# Exploring side-chain swaps in a minibinder for a DUF2384 protein

The target is a DUF2384 domain-containing protein from Alginatibacterium sediminis. Its binding site is mostly helical, mixing hydrophobic side chains with charged and polar ones.

Target sequence: MSTLPGAEQEQRKMVIAGFKAVNKIMFNWGCSKPQIQSILAIPEDVYSEFISNADSIALNSEQIERLSHILNIHRALRLKFYNQENVSGFMSLENHNPPFEGHKPLDFISGGSLADLSNVASWLDVNPSEYLA

Starting 75-residue minibinder: QENFSAELDAKNPEKRREFLRILKQRLIEFLEDFPKFKEVLEEKKKSGEVKNASQLLNYLFKEEDPDVFIKDLQD

This is the structural model for those sequences.
């Protein structure tokens, strides 16, 4: 056996923790369950299993990448807004700046396109502020 | 979920490993916003048990169910 079971168990636990963190973030943004399923590319029946049995949580590489984009969006918003309510509100409030054109940022990514999700994450990704005191 | 995607992952383990590395970094950044996570990190650094958040997360995954420690950090 060339594979170490302990390393695979730690990776599995990291995926479980990542999913649970992202699921909570997205609920705080105001996502419905169908929106979470679409954005994370997780079918409805699979998502329901994950919620009812955390030990069942298993994701492919694309779904793992999608988790990272959500965490990166969350981090970018935290750097721009100190208030948690403003962090949660940004995604769920109409935004008239390009590219959102009056839509909620959440609606922009809800179509499930990985490219749209990645682009929002990149646009919101800000350098650590070297100016803030 | 698609069985075809799972088979592609099995054929490309280096790409999966890369995405897991990125996920870990983003998860650490998320956890560092929580005072309890920062408190535990400073305690374990002072004792010499870990040198950074990455080692702390590895330690926690060895010792605890993710449900338990995620819940504790949020409470």
């Amino acid at each position: 056996m060339s594979t170490l079971p302990g390393a695979e168990q730690e990776q599995r636990k990291m995926v479980i923790a990542g999913f649970k963190a992202v699921n909570k973030i997205m609920f705080n943004w105001g996502c419905s369950k169908p929106q979470i399923q679409s954005i994370l590319a997780i079918p409805e029946d699979v998502y329901s299993e994950f919620i009812s049995n955390a030990d069942s949580i298993a994701l492919n590489s694309e779904q793992i990448e999608r988790l990272s984009h959500i965490l990166n969006i969350h981090r970018a918003l935290r750097l721009k807004f100190y208030n948690q309510e403003n962090v949660s509100g940004f995604m769920s409030l109409e935004n008239h700046n390009p590219p959102f054109e009056g839509h909620k940022p959440l609606d922009f990514i809800s179509g499930g396109s990985l490219a749209d999700l990645s682009n929002v994450a990149s646009w919101l990704d800000v350098n650590p502020s070297e100016y803030l005191a | 979920q698609e069985n075809f995607s799972a088979e592609l992952d099995a054929k490309n383990p280096e790409k999966r490993r890369e995405f897991l590395r990125i996920l870990k970094q983003r998860l650490i950044e998320f956890l560092e916003d929580f005072p309890k996570f920062k408190e535990v990190l400073e305690e374990k650094k002072k004792s010499g048990e870990v040198k950074n958040a990455s080692q702390l997360l590895n330690y926690l995954f060895k010792e605890e169910d993710p449900d338990v420690f995620i819940k504790d950090l949020q409470d």

Every structure and binding effect here comes from computation rather than experiment. Each variant is built on the running best, initially the starting design, and compared with it. All swaps are in the binder.

## R to L at position 16, K to E at 62, E to A at 64

Hypothetically, would these swaps make binding worse or better?

Result: Worse, the prediction says.

Binder R16 hydrogen-bonds to the backbone of target L59; leucine cannot, and rests against target S61. The other swaps lose glancing contacts with target E10 and K13, so the cost may be shared.

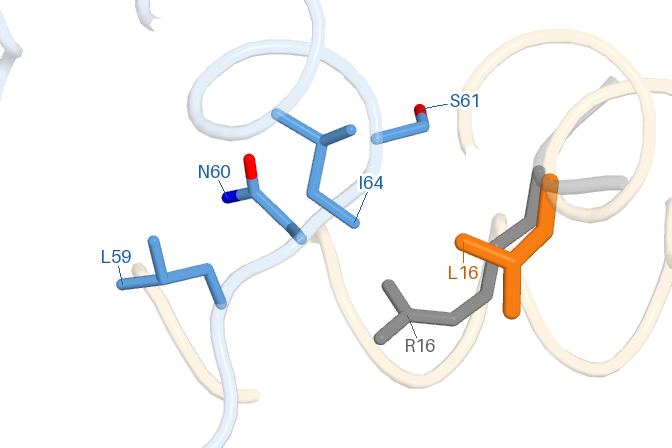
R to L at position 16 near target L59 and S61, with the old side chain gray, the new one orange and target residues blue. Here and below, any dashes link polar atoms that lie close in one sampled model; some don't hold up in repeat predictions, and the text doesn't count them.

## E to Y at position 29, D to F at 33, P to W at 66

Is this trio deleterious to binding?

Result: No, it is predicted to be neutral.

Aromatic packing replaces the salt bridges to target R75 and R78, perhaps an even trade. Binder W66 keeps only target A17 among proline's partners.

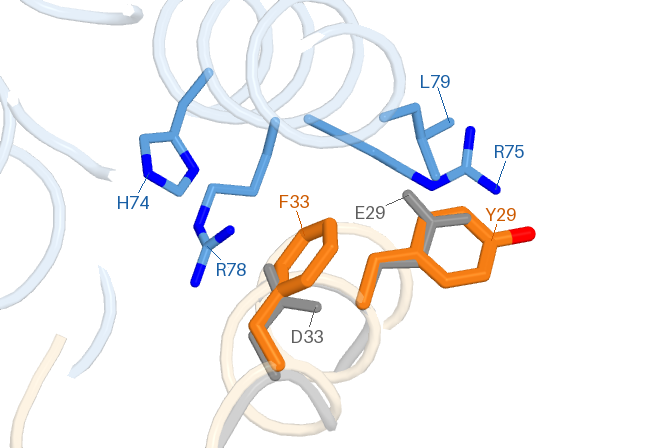
D to F at position 33 and E to Y at 29, beside target R75, R78 and L79.

## R to L at position 16, I to M at 22, L to F at 27

Does this variant give the target a stronger partner?

Result: No, an equivalent one, as modelled.

Binder F27 additionally reaches target M14 and A21, possibly offsetting the hydrogen bond lost at position 16. Binder position 22 still just grazes target S68.

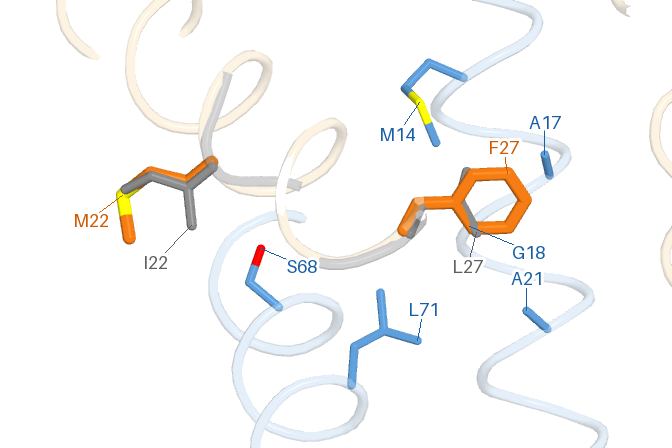
L to F at position 27 and I to M at 22, near target M14, A21 and S68.

## L to I at position 20, E to M at 29

Should this pair be avoided?

Result: Yes, predicted binding drops.

Binder I20 adds target V15 to its partners, while binder M29 touches target R75 without a salt bridge. Losing that bridge was tolerated alongside aromatic swaps, so isoleucine's different branching may contribute.

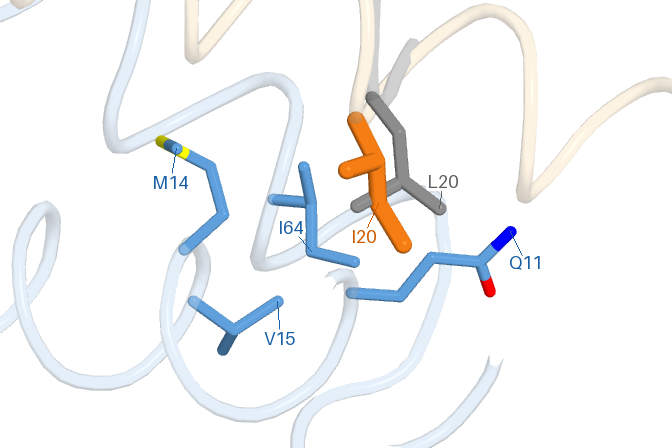
L to I at position 20, among target Q11, M14, V15 and I64.

## P to Y at position 66, D to N at 67, F to M at 69

Would these loop swaps make binding worse or better?

Result: Neither, by the computation.

The salt bridge to target K20 becomes a hydrogen bond from binder N67, and binder Y66 contacts only target K13. This loop appears forgiving.

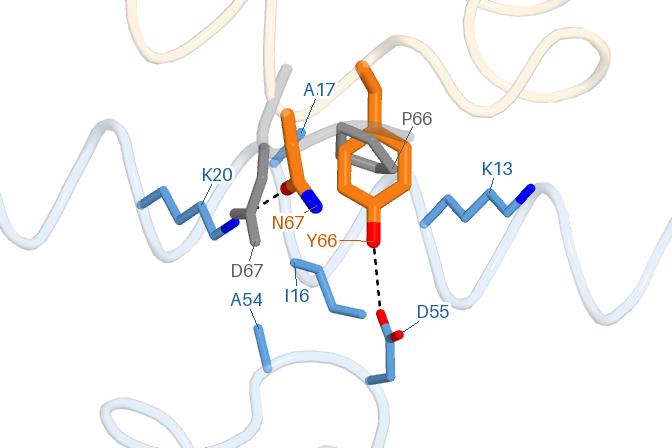
P to Y at position 66 and D to N at 67, near target K13 and K20.

## K to L at position 24, E to Y at 29, F to S at 30

Is this combination deleterious?

Result: Yes, predicted binding suffers greatly.

Binder F30 nestles among target A21, I25, L71 and H74, whereas little serine only brushes the last two. The salt bridge to target R75 also goes, and binder L24 still meets target M14. Lost packing is plausible, but no swap is isolated.

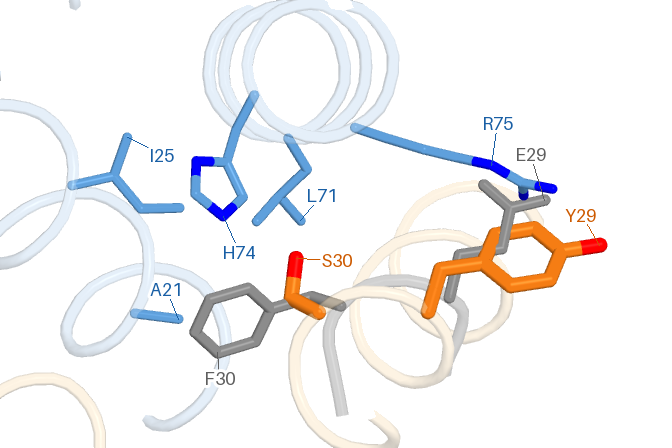
F to S at position 30 and E to Y at 29, facing target L71, H74 and R75.

## R to S at position 16, R to Q at 26, I to L at 70

Does the target get a stronger partner here?

Result: No, a far weaker one is predicted.

Binder Q26 hydrogen-bonds to target S68 but leaves target N72, and binder S16 loses the bond to target L59. Binder L20 and L23 both lose target I64, suggesting that helix 2 sits less snugly.

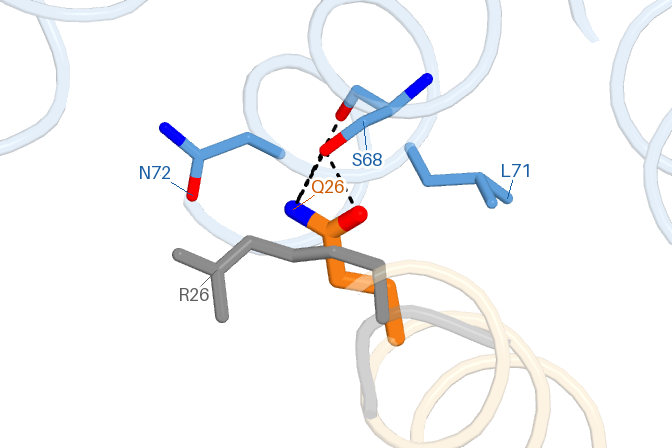
R to Q at position 26, beside target S68, L71 and N72.

## F to K at position 19, F to L at 61

Should these swaps be avoided?

Result: No, they boost predicted binding.

Binder K19 preserves packing against target S61, I64 and E65, and its positive tip adds a salt bridge to that glutamate. Binder L61 makes fewer contacts than phenylalanine, so the bridge is the likelier cause, though untested alone. Both swaps enter the running best.

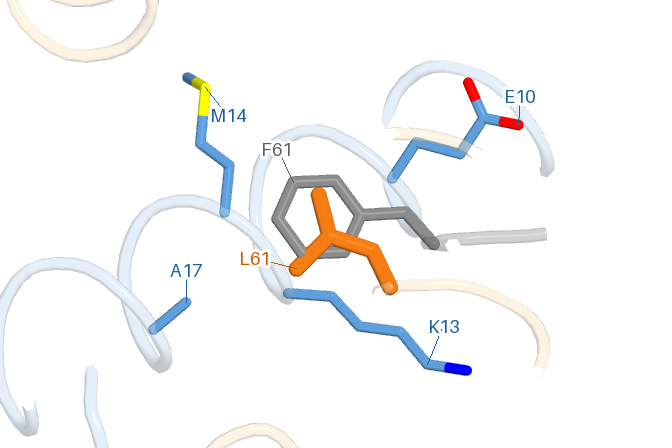
F to L at position 61, near target K13, M14 and A17.

## F to K at position 34, E to G at 64, D to A at 67

Hypothetically, would this trio leave binding worse or better?

Result: Better, as computed.

Binder G64 forms a backbone hydrogen bond to target K13. Binder A67 trades the salt bridge with target K20 for packing against target A17, and binder L73 gains target K24 and F27. Smaller side chains may let the loop settle closer; binder position 34 makes no lasting contact either way. All three swaps carry forward.

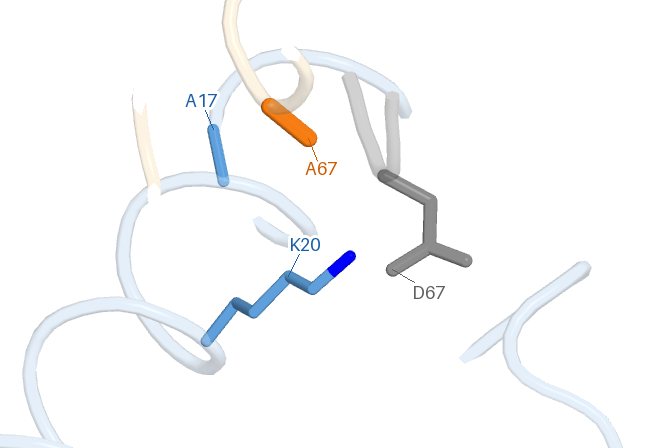
D to A at position 67 near target A17 and K20, with the old binder overlaid on the new pose.

## R to K at position 16, R to H at 26, K to Q at 71

Are these swaps deleterious?

Result: No, their expected effect is neutral.

Binder K16 retains the bond to target L59, and binder H26 keeps arginine's packing partners, so both seem adequate substitutes. Binder Q71 adds a hydrogen bond to target K24.

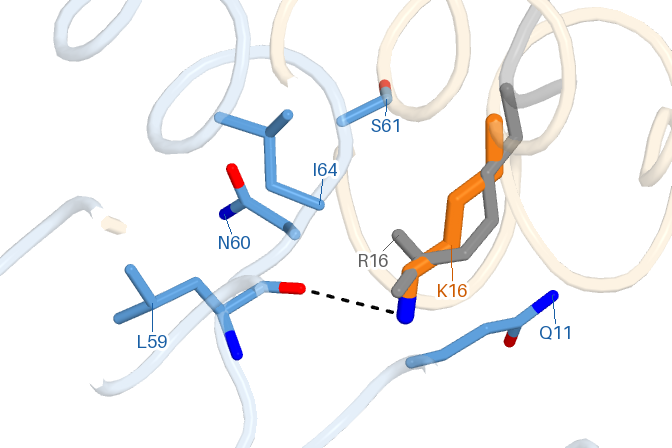
R to K at position 16, beside target L59, S61 and I64.

## K to I at position 24, L to Y at 60

Does this pair make a stronger partner than the running best?

Result: No, a much weaker one in the prediction.

Binder I24 still meets target M14, and binder Y60 has no stable contact. Nearby, binder L20 loses target M14 and I64, hinting at an indirect disturbance of the hydrophobic packing.

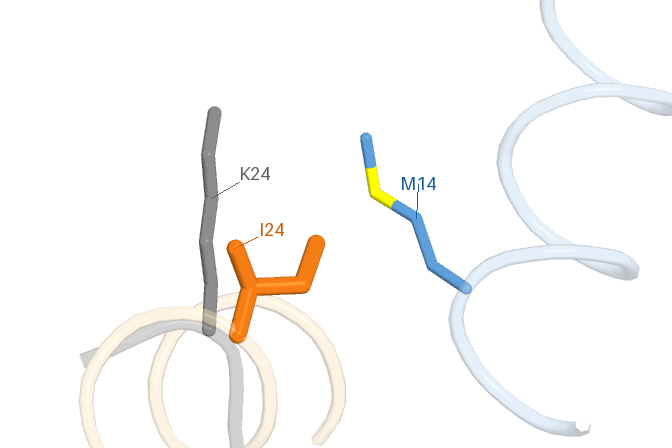
K to I at position 24, against target M14.

## Q to D at position 1, N to S at 3

Should these N-terminal swaps be avoided?

Result: Not necessarily; they are modelled as neutral.

Neither position holds a contact with the target in the running best or the variant, which probably explains the indifference.

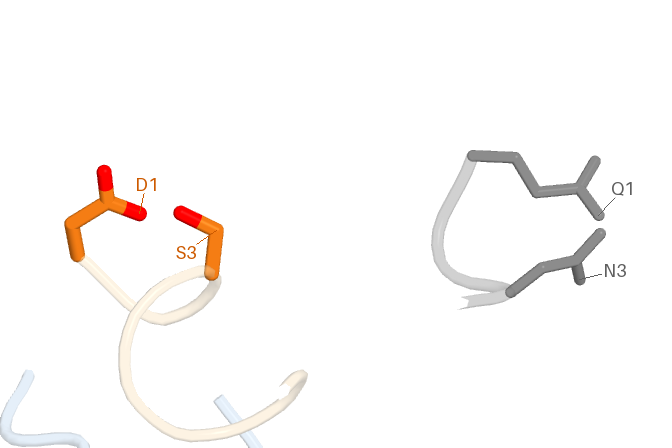
Q to D at position 1 and N to S at 3, with the old binder overlaid on the new pose and no target residue close enough to draw.

## F to N at position 30, D to N at 72, L to Y at 73

Would this variant bind worse or better?

Result: Worse, by prediction.

The binder shifts, and its N30 gives up packing against target A21, I25 and H74 while gaining hydrogen bonds. Its tail loses a salt bridge to target K20 and contacts with target K24 and F27. These losses may add up.

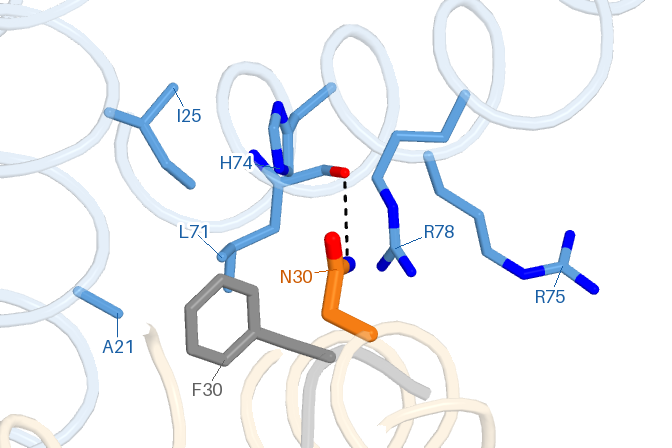
F to N at position 30, near target A21, I25, L71 and R78.

## F to Q at position 30, L to T at 73

Is this pair deleterious to binding?

Result: No, it is computed to be neutral.

Binder Q30 keeps only target L71, and binder T73 disengages. The contacts do not explain this tolerance, but the ring at position 30 appears dispensable here.

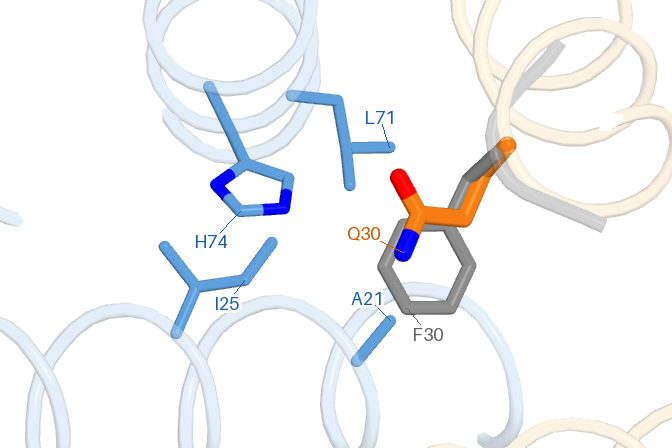
F to Q at position 30, among target A21, I25, L71 and H74.

## I to V at position 28, A to S at 67, K to E at 71

Does this trio offer the target a stronger partner?

Result: No, an equivalent one is expected.

Binder E71 gains a salt bridge to target K24, while binder S67 only skims target A17, so the effects may cancel. Binder position 28 stays off the interface.

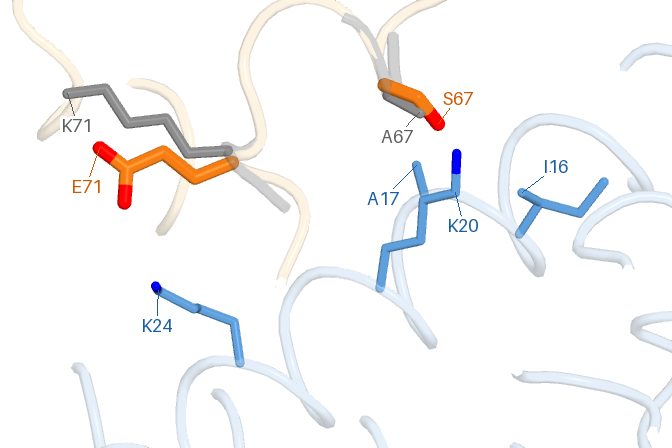
A to S at position 67 and K to E at 71, near target A17, K20 and K24.

## L to R at position 61, A to Y at 67, I to W at 70

Should these larger side chains be avoided?

Result: Yes, predicted binding drops sharply.

Binder R61 forms a salt bridge with target E10 but abandons target K13 and M14. Binder Y67 picks those two up, while binder W70 loses target K20 and A21. The combined bulk may prevent a close fit.

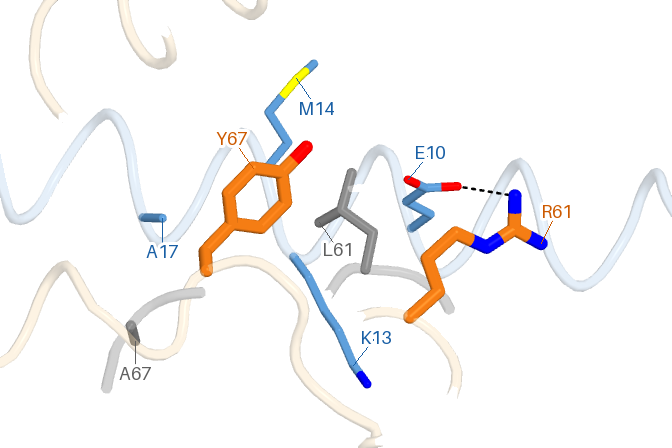
L to R at position 61 and A to Y at 67 near target E10, K13 and M14, with the old binder overlaid on the new pose.

## L to F at position 20, I to M at 22, F to L at 30

Hypothetically, would these swaps make binding worse or better?

Result: Neither, as modelled.

Binder F20 keeps leucine's partners and adds target V15, perhaps compensating for binder L30's looser fit against target A21, L71 and H74.

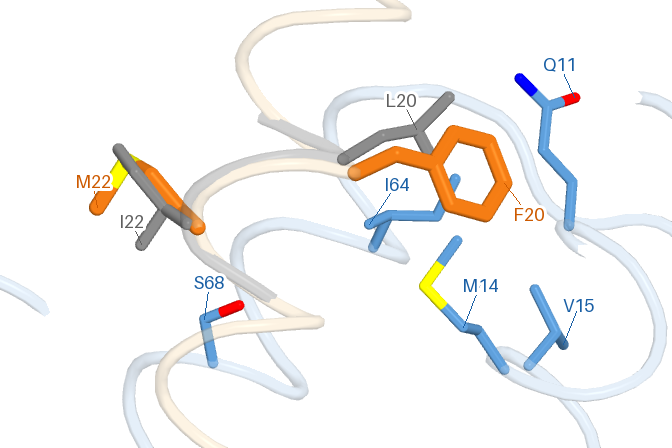
L to F at position 20 and I to M at 22, near target M14, V15, I64 and S68.

## The final design

The best design carries F to K at position 19, F to K at 34, F to L at 61, E to G at 64 and D to A at 67. It is predicted to bind better than the start, with a confidently modelled interface.

Final sequence: QENFSAELDAKNPEKRREKLRILKQRLIEFLEDKPKFKEVLEEKKKSGEVKNASQLLNYLLKEGDPAVFIKDLQD

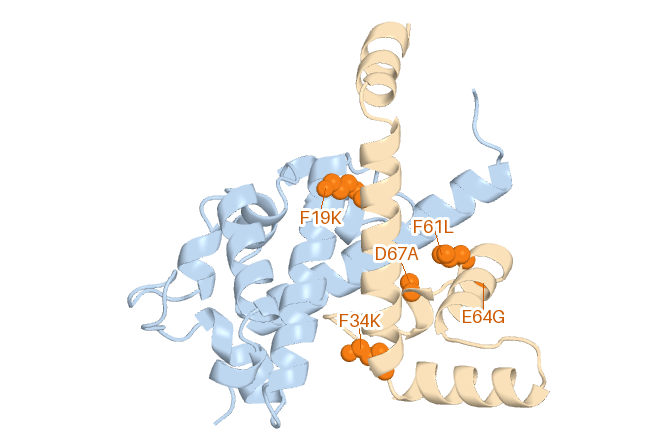
The final complex, with the target pale blue, the binder pale orange and side chains that differ from the start as orange spheres.

## What this target wants

The predictions favor a helix that lays hydrophobic binder L20, L23, L27 and F30 across the target patch containing M14, A17, I64 and L71. Long polar side chains flank them: binder R16 or K16 bonds to target L59, binder R26 or H26 covers target S68 and N72, and binder K19 complements target E65. Binder E29 and D33 pair with target R75 and R78, though aromatics are tolerated there.

Toward the binder's C-terminus, the predictions favor aliphatic L61 and I70 with small G64 and A67, along the target helix bearing K13 and A17.

They discourage enlarging binder positions 61, 67 and 70 together, and combinations that pull binder L20 off target I64. Keeping binder K24 is prudent, since both variants that make it hydrophobic fare much worse, albeit with other swaps. Binder position 30 accepts glutamine or leucine in the combinations tried, whereas the shorter polar serine and asparagine appear only in variants predicted to bind more weakly.